The target is a CarD family transcriptional regulator from Eubacteriales.

Target sequence: MFQKGDFVVYGTVGVCRVEDITTLDMEGVSRDKLYYMLHPWYKENSTVYTPVDNEKAVIRSVLDRETALNLIEEIPALECFETDNDKQREEEYKKALKSCQCREWVRLIKTSYLRAMDRIAQGKKTTMVDDKYFKKAEEELYDELSVSLGIPVDRVKEYIQDRIEGKLIK

Starting nanobody, numbered sequentially along the chain: QVQLQESGGGLVQAGGSLRLSCAGSGRLDIYLAVAWFRQAPGKEREFVSSINWGSGRTVYRDSVKGRFTIARDNAANAVYLQMNSLKPEDTAVYYCAALGIFTRRFYWGQGTQVTVSS

Structure prediction before any mutation:
Amino acid sequence: MFQKGDFVVYGTVGVCRVEDITTLDMEGVSRDKLYYMLHPWYKENSTVYTPVDNEKAVIRSVLDRETALNLIEEIPALECFETDNDKQREEEYKKALKSCQCREWVRLIKTSYLRAMDRIAQGKKTTMVDDKYFKKAEEELYDELSVSLGIPVDRVKEYIQDRIEGKLIK
Amino acid sequence: QVQLQESGGGLVQAGGSLRLSCAGSGRLDIYLAVAWFRQAPGKEREFVSSINWGSGRTVYRDSVKGRFTIARDNAANAVYLQMNSLKPEDTAVYYCAALGIFTRRFYWGQGTQVTVSS
């Protein structure tokens, strides 16, 4: 059960702060039914309401600092997706995003980026599928790690690389 | 940032072989891929081959396919380029480069000269 002030990842909406836990005065809605009032933290989106007991929603706490640091250390070892064609690859990317799991987002990032660089090296253009999903996964990962680590979102990419390289970081 | 040092270049007759090595000052397995590029006098730097560190998947420029083989050795923290059936047009400075997972750029070595005489 989340509390007011908690940071969560809510489906594909991304990082949100729990602003309240309340009932809604709406037609067809029980006055006893509780909702999380979620504010998207880094996006200019409207407040989102979701039932506390919503079994279809994927909602979880943002990673704590220790878990985030452990994830970063594991990044080089995470394997790219193995896919045979564009349709299967896009389905793997969708699945990874919907999982709301940082490890799956990293695998998506690594897969799409490697493909883009291989294509550029061979004189080809990157694909729209790779570019689209790469951008979304990076955004979600950096938004979350910004909160987990307590650093500005625009510093997350450099921080990750520095940690992987074994540099001492304040 | 990794510092890369190439070795194994030199002068060889056409049809001969050379094996280039690329050693890193730090772990290479933290990079997404390691690649070889080359630059002949008066020409632009061009891709030769790459290896994805995790999967071992390789990519080759068409003109070297079947003649060059890229391989990684995790224990030695190194990448190799075996160059067989060398031709005068293979003459160039060969550069090793590591691809950063999140920086979206290559980290380059200093290069090693390969000269193929007719």

All structures and binding outcomes here come from computational prediction, and none has been tested experimentally.

The first candidate makes two replacements in the starting nanobody, Y31D in CDR1 and Y107N in CDR3. Predicted affinity falls sharply, so the starting design remains the reference, the best so far. Both tyrosines graze the target's Glu165, Tyr107 also brushes its Gln161, and neither new side chain holds a contact. An aspartate near a glutamate could be repelled, but such light contacts hardly explain so large a drop.

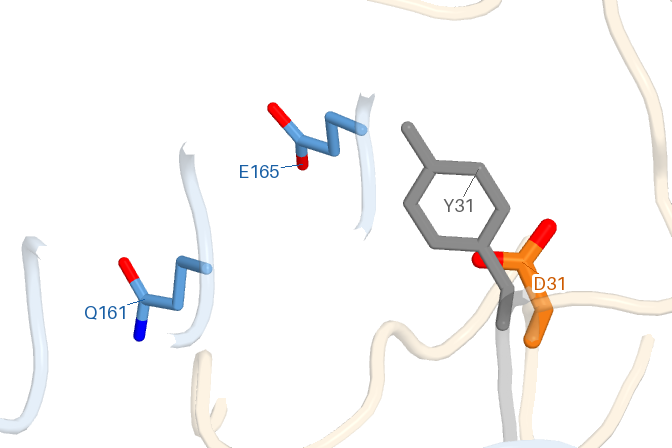
Y31D near the target's Gln161 and Glu165, with the old side chain gray, the new one orange and target residues blue. Each close-up shows one of several predicted models, with close polar atoms joined by dashes; some don't hold up in repeat predictions, and the text doesn't count them.

Pairing N52E in CDR2 with G100A in CDR3 is predicted to boost binding, and this candidate becomes the reference. Glu52 rests on the target's Leu114, as asparagine did. Ala100 packs against the target's Gln161, whereas glycine only skimmed its Tyr113. The binder's Ile101 gains a backbone hydrogen bond to Gln161, and its Arg105 forms a salt bridge with the target's Glu158, although Arg104 loses one with Glu138. Alanine may steady the loop, but either replacement could be responsible.

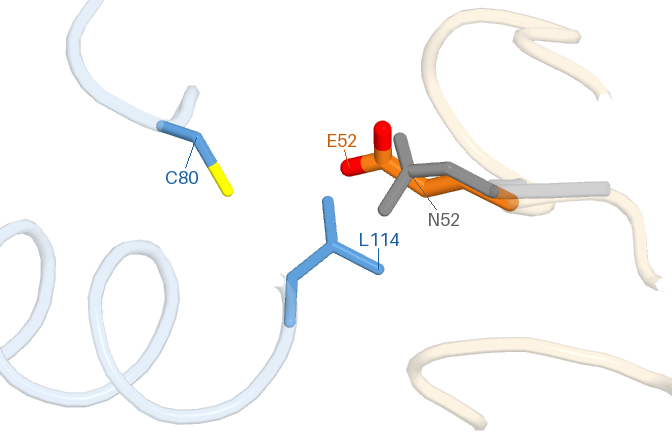
N52E beside the target's Cys80 and Leu114.

With I30W in CDR1 and E52L in CDR2, predicted affinity falls, and both are dropped. Ile30 lies against the target's Pro76, Ile164 and Glu165. Tryptophan adds a hydrogen bond to the Ile164 backbone but gives up Pro76, perhaps because its broad ring fits less well. Leu52 still meets the target's Leu114, so the greasier side chain finds no new partner.

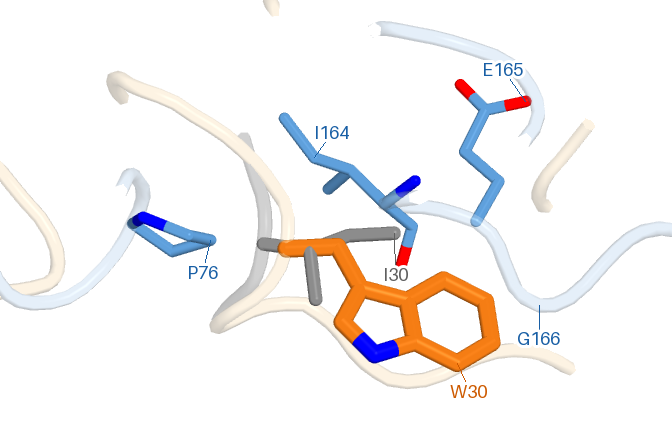
I30W with the target's Pro76, Ile164, Glu165 and Gly166.

Next come R57Q in CDR2 and L99G in CDR3, which are predicted to diminish binding. The reference stands. Neutral glutamine cannot keep Arg57's salt bridge to the target's Asp118, and glycine has no side chain to cover the target's Tyr113 and Met117 as Leu99 does. Either loss could matter.

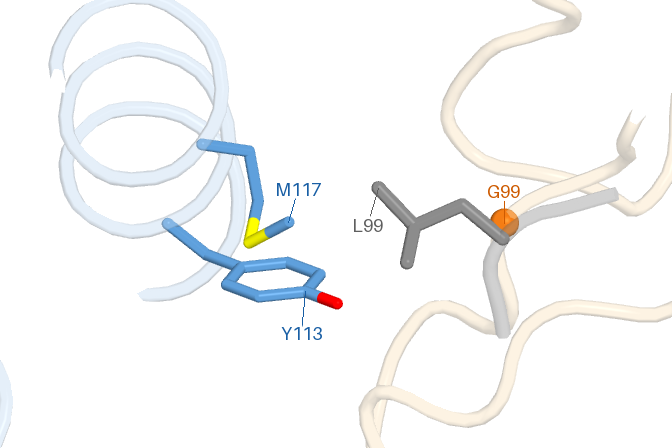
L99G next to the target's Tyr113 and Met117.

The CDR3 replacements T103D and R105V lower predicted affinity and are not kept. Thr103 sits against the target's Glu158 and Gln161. Aspartate retains Gln161 but brings a negative charge close to the target's Glu165, while valine forfeits Arg105's salt bridge with Glu158. Both changes plausibly suit this acidic stretch of helix poorly.

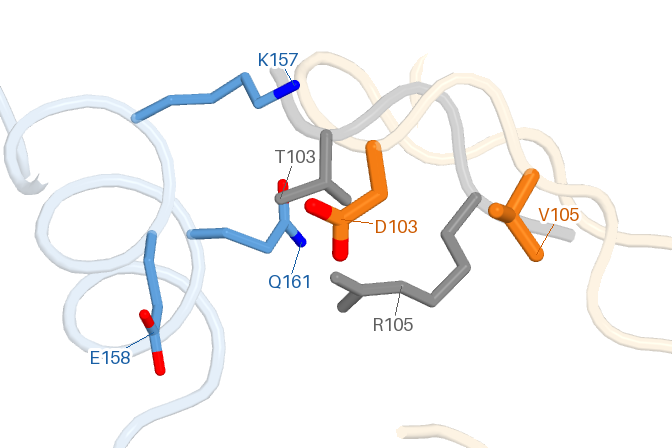
T103D and R105V with the target's Lys157, Glu158 and Gln161.

For Y31G with L32M, both in CDR1, predicted affinity falls steeply, leaving the reference in place. There, Tyr31 hydrogen-bonds to the target's Glu165, and Leu32 nestles among its Lys110, Tyr113 and Leu114. The candidate has no reliable modelled position on the target, so its contacts cannot be read. Losing an aromatic ring and a branched side chain together may leave the loop too flexible.

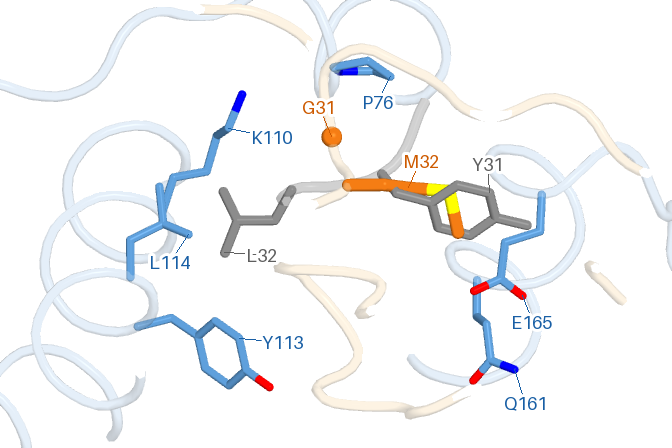
L32M and Y31G with the target's Pro76, Lys110, Tyr113, Leu114, Gln161 and Glu165.

Combining G54V in CDR2 with F102I in CDR3 makes predicted affinity rise, giving a new reference. Glycine had no stable partner, whereas Val54 reaches the target's Ala77 and Glu79. Ile102 gives up the ring's contacts with the target's Val106, Ile109, Leu141 and Ile164, but keeps Ile75, Tyr142, Ile160 and the backbone hydrogen bond to Gln161, and adds Lys157. Its neighbor Ile101 now touches the target's Ile75 and Pro76, and Thr103 gains a backbone hydrogen bond to Gln161. The benefit could come from valine's added surface, a better-seated CDR3, or both.

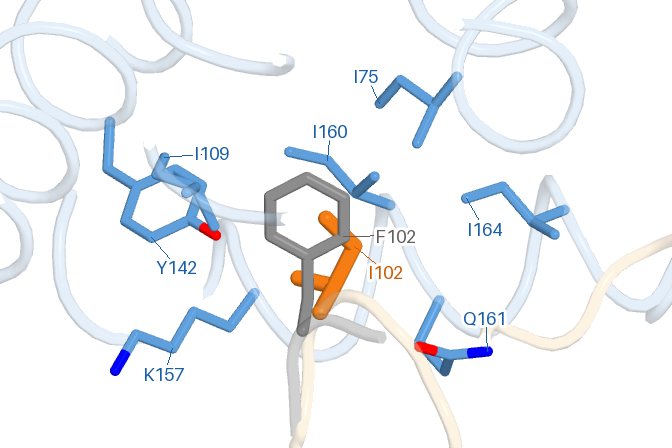
F102I among the target's Ile75, Ile109, Tyr142, Lys157, Ile160, Gln161 and Ile164.

A candidate carrying I101W and Y107N in CDR3 is predicted to diminish binding greatly and is set aside. Ile101 lies on the target's Ile75, Pro76 and Lys110. Tryptophan reaches instead toward its Tyr142, Lys157 and Ile160, and the binder's Ile102 loses Ile75 and Tyr142, suggesting that the ring crowds out its neighbor. Asn107 also lacks the hydrogen bond that tyrosine makes to the target's Glu165.

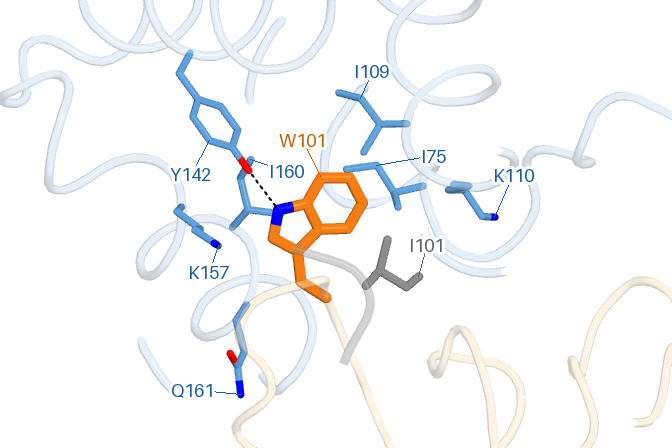
I101W among the target's Ile75, Ile109, Lys110, Tyr142, Lys157, Ile160 and Gln161.

At the same positions, I101Y and Y107F make predicted affinity fall, so the reference holds. Tyr101 trades the target's Pro76 for its Tyr113, and the binder's Ile102 again loses Ile75 and Tyr142. An aromatic ring at 101 may be too bulky. Phe107, lacking a hydroxyl, no longer engages the target's Glu165.

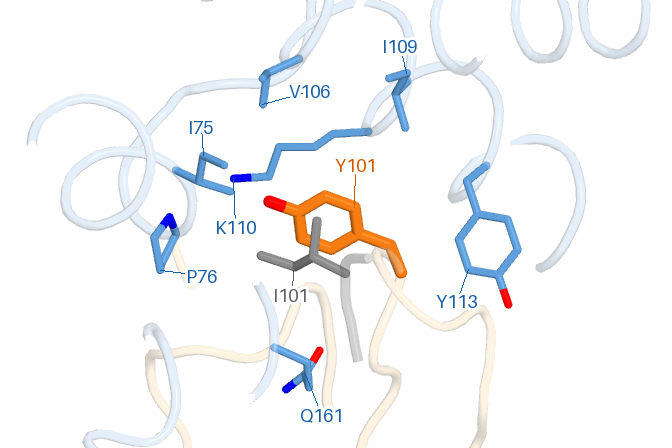
I101Y with the target's Ile75, Pro76, Val106, Ile109, Lys110, Tyr113 and Gln161.

V54Q in CDR2 and I101V in CDR3 together are predicted to diminish binding, and neither is carried forward. Gln54 hydrogen-bonds to the backbone of the target's Pro76 and keeps Ala77, but leaves Glu79. Val101, one carbon shorter than isoleucine, retains only the target's Lys110, so it may be too small to reach Ile75 and Pro76.

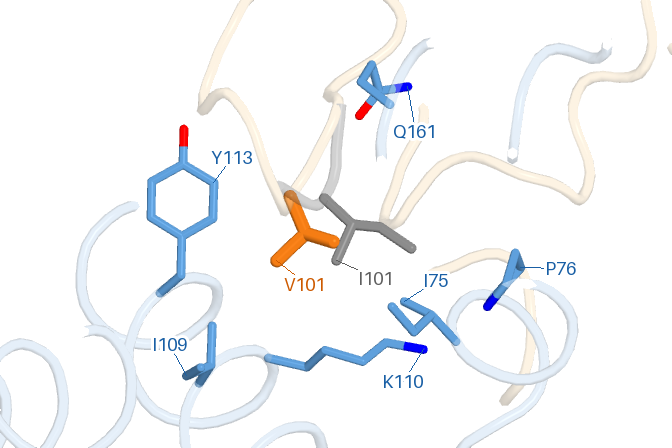
I101V with the target's Ile75, Pro76, Ile109, Lys110, Tyr113 and Gln161.

After I102S and F106L in CDR3, predicted affinity is about the same, and the reference stays. Ser102 loses the target's Ile75 and Tyr142 but hydrogen-bonds to the backbone of its Lys157 and preserves the backbone bond to Gln161. Leu106 lets go of the target's Met117. New polar contacts may offset the lost packing, so a large hydrophobic residue at 102 appears optional.

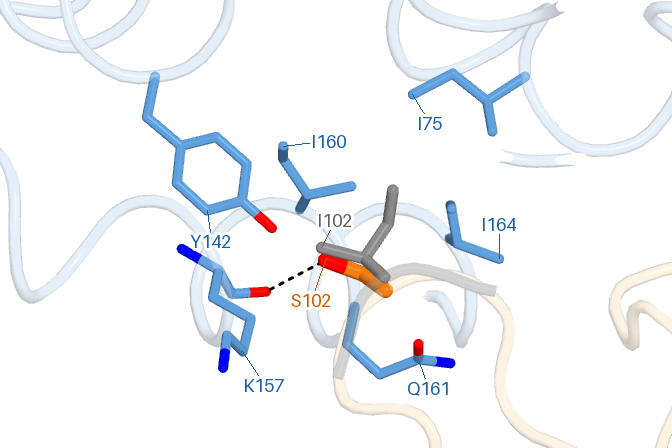
I102S among the target's Ile75, Tyr142, Lys157, Ile160, Gln161 and Ile164.

E52N and A100G restore the starting residues at those positions, and predicted affinity falls. The reference keeps Glu52 and Ala100. Either residue at 52 touches the target's Leu114, while Gly100 loses a light contact with its Gln161. More tellingly, the binder's Ile102 loses Ile75, Tyr142 and its backbone bond to Gln161. This supports the pair's value without separating its members.

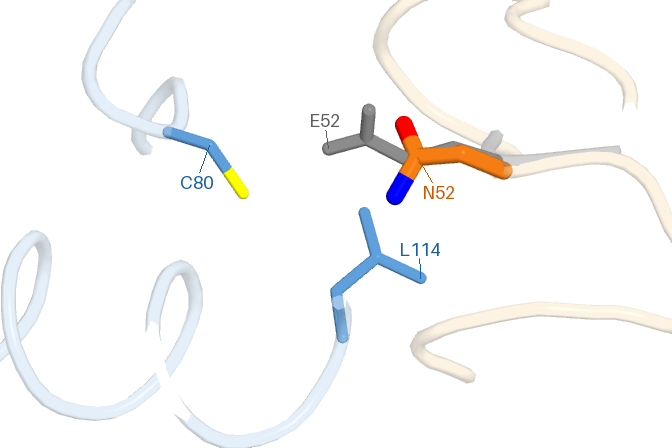
E52N beside the target's Cys80 and Leu114.

Predicted affinity holds roughly steady with R57S in CDR2 and I101L in CDR3, which are not adopted. Arg57 by now only brushes the target's Leu114, so serine has little to lose. Leu101 keeps the target's Lys110 and exchanges Ile75 and Pro76 for Ile109 and Tyr113. The binder's Ile102 loses its bond to Gln161, but Arg104 regains its salt bridge to Glu138, possibly an even trade.

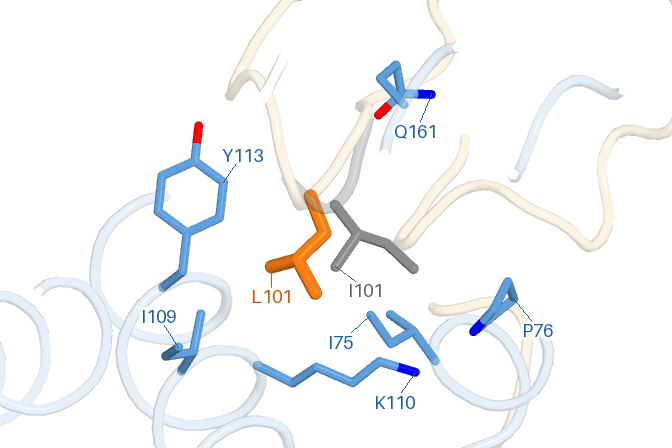
I101L with the target's Ile75, Pro76, Ile109, Lys110, Tyr113 and Gln161.

D29G in CDR1 and R104K in CDR3 leave predicted binding essentially unchanged, and the reference remains. Both residues at 29 merely graze the target's Pro76. Lys104 lies along the target's Tyr113 and Phe134 as arginine does, presumably using its similarly long carbon chain. It adds a backbone hydrogen bond to Tyr113, but its charge sits near the target's positive Lys157.

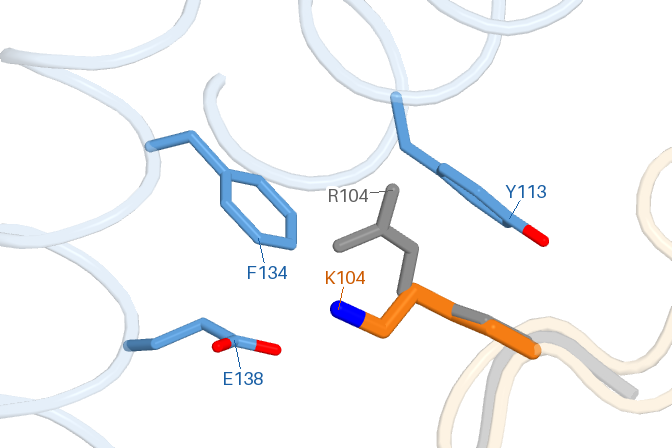
R104K with the target's Tyr113, Phe134 and Glu138.

When I101L is paired with Y107Q in CDR3, predicted affinity hardly moves, and neither is retained. Leu101 again shifts toward the target's Ile109 and Tyr113. Gln107 makes no lasting contact, so Tyr107's hydrogen bond to the target's Glu165 seems dispensable, at least alongside this leucine.

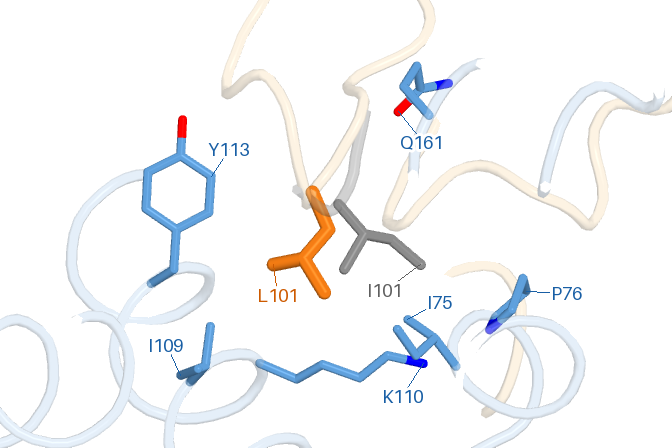
I101L, from the candidate with Y107Q, near the target's Ile75, Pro76, Ile109, Lys110, Tyr113 and Gln161.

L32K in CDR1 with R104F in CDR3 is predicted to diminish binding severely, and the reference is unchanged. No dependable bound arrangement emerges. Lysine would put a positive charge where Leu32 meets the target's Lys110, Tyr113 and Leu114, and a rigid ring would replace the flexible arginine lying along its Tyr113 and Phe134. Either could be disruptive.

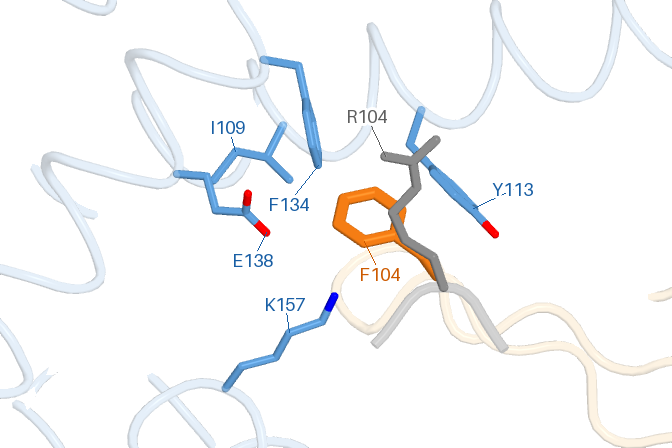
R104F with the target's Ile109, Tyr113, Phe134, Glu138 and Lys157.

With L99S and A100P in CDR3, predicted affinity falls, and both are discarded. Ser99 keeps the target's Met117 and hydrogen-bonds to its Tyr113, while Pro100 skims Tyr113 and Gln161 much as alanine does. Farther along, the binder's Ile102 loses the target's Ile75, Tyr142 and its backbone bond to Gln161. Proline's restricted backbone or the missing leucine bulk may reshape the loop.

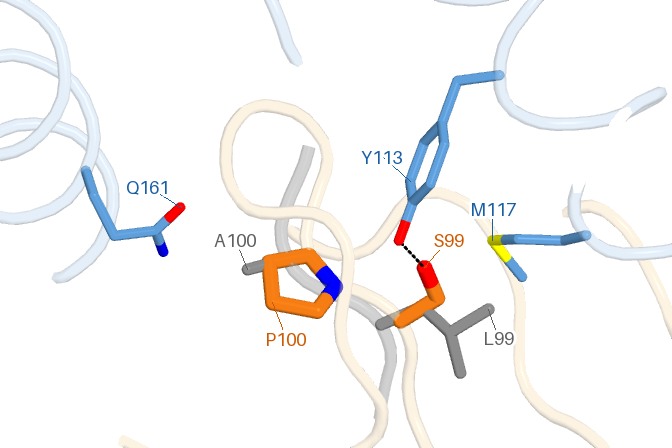
L99S and A100P with the target's Tyr113, Met117 and Gln161.

The best design overall carries N52E, G54V, G100A and F102I. Its predicted binding is far stronger than that of the starting nanobody, and its interface is modelled with confidence.

Final sequence: QVQLQESGGGLVQAGGSLRLSCAGSGRLDIYLAVAWFRQAPGKEREFVSSIEWVSGRTVYRDSVKGRFTIARDNAANAVYLQMNSLKPEDTAVYYCAALAIITRRFYWGQGTQVTVSS

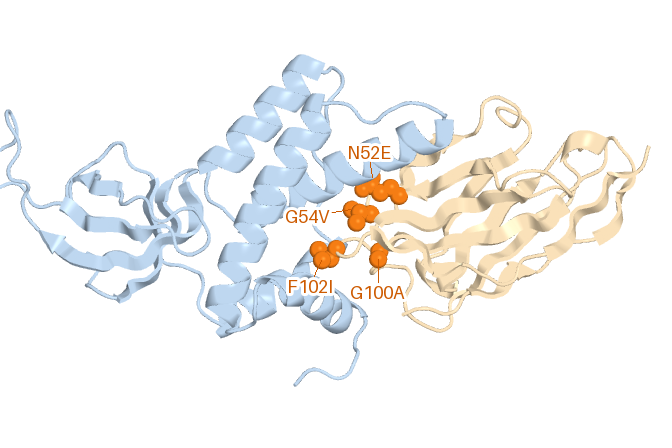
The final complex, with the target pale blue, the binder pale orange and side chains that differ from the start as orange spheres.

The predictions favor a binder that covers the target's largely helical surface with moderately sized aliphatic side chains, though paired replacements make each position's role an inference. Binder Leu32 and Leu99 cover the target's Lys110, Tyr113, Leu114 and Met117, while Ile30 and Val54 reach the stretch from Pro76 to Glu79. Position 101 suits isoleucine or leucine, and Glu52 and Ala100 are favored together. Position 102 accepts isoleucine or serine, both placing the backbone against the target's Gln161.

Around this core, the predictions favor a long basic side chain at binder position 104 along the target's Tyr113 and Phe134, with Thr103, Arg105 and Tyr31 facing its acidic Glu158 and Glu165. Positions 29, 57 and 106 appear more forgiving, as does 107 when given glutamine. The changes to avoid are those found in candidates with weaker predicted binding: large rings at 30, 101 or 104, valine at 101, small residues at 99, proline at 100, loss of Tyr31 or Leu32, and negative charge near the target's Glu165.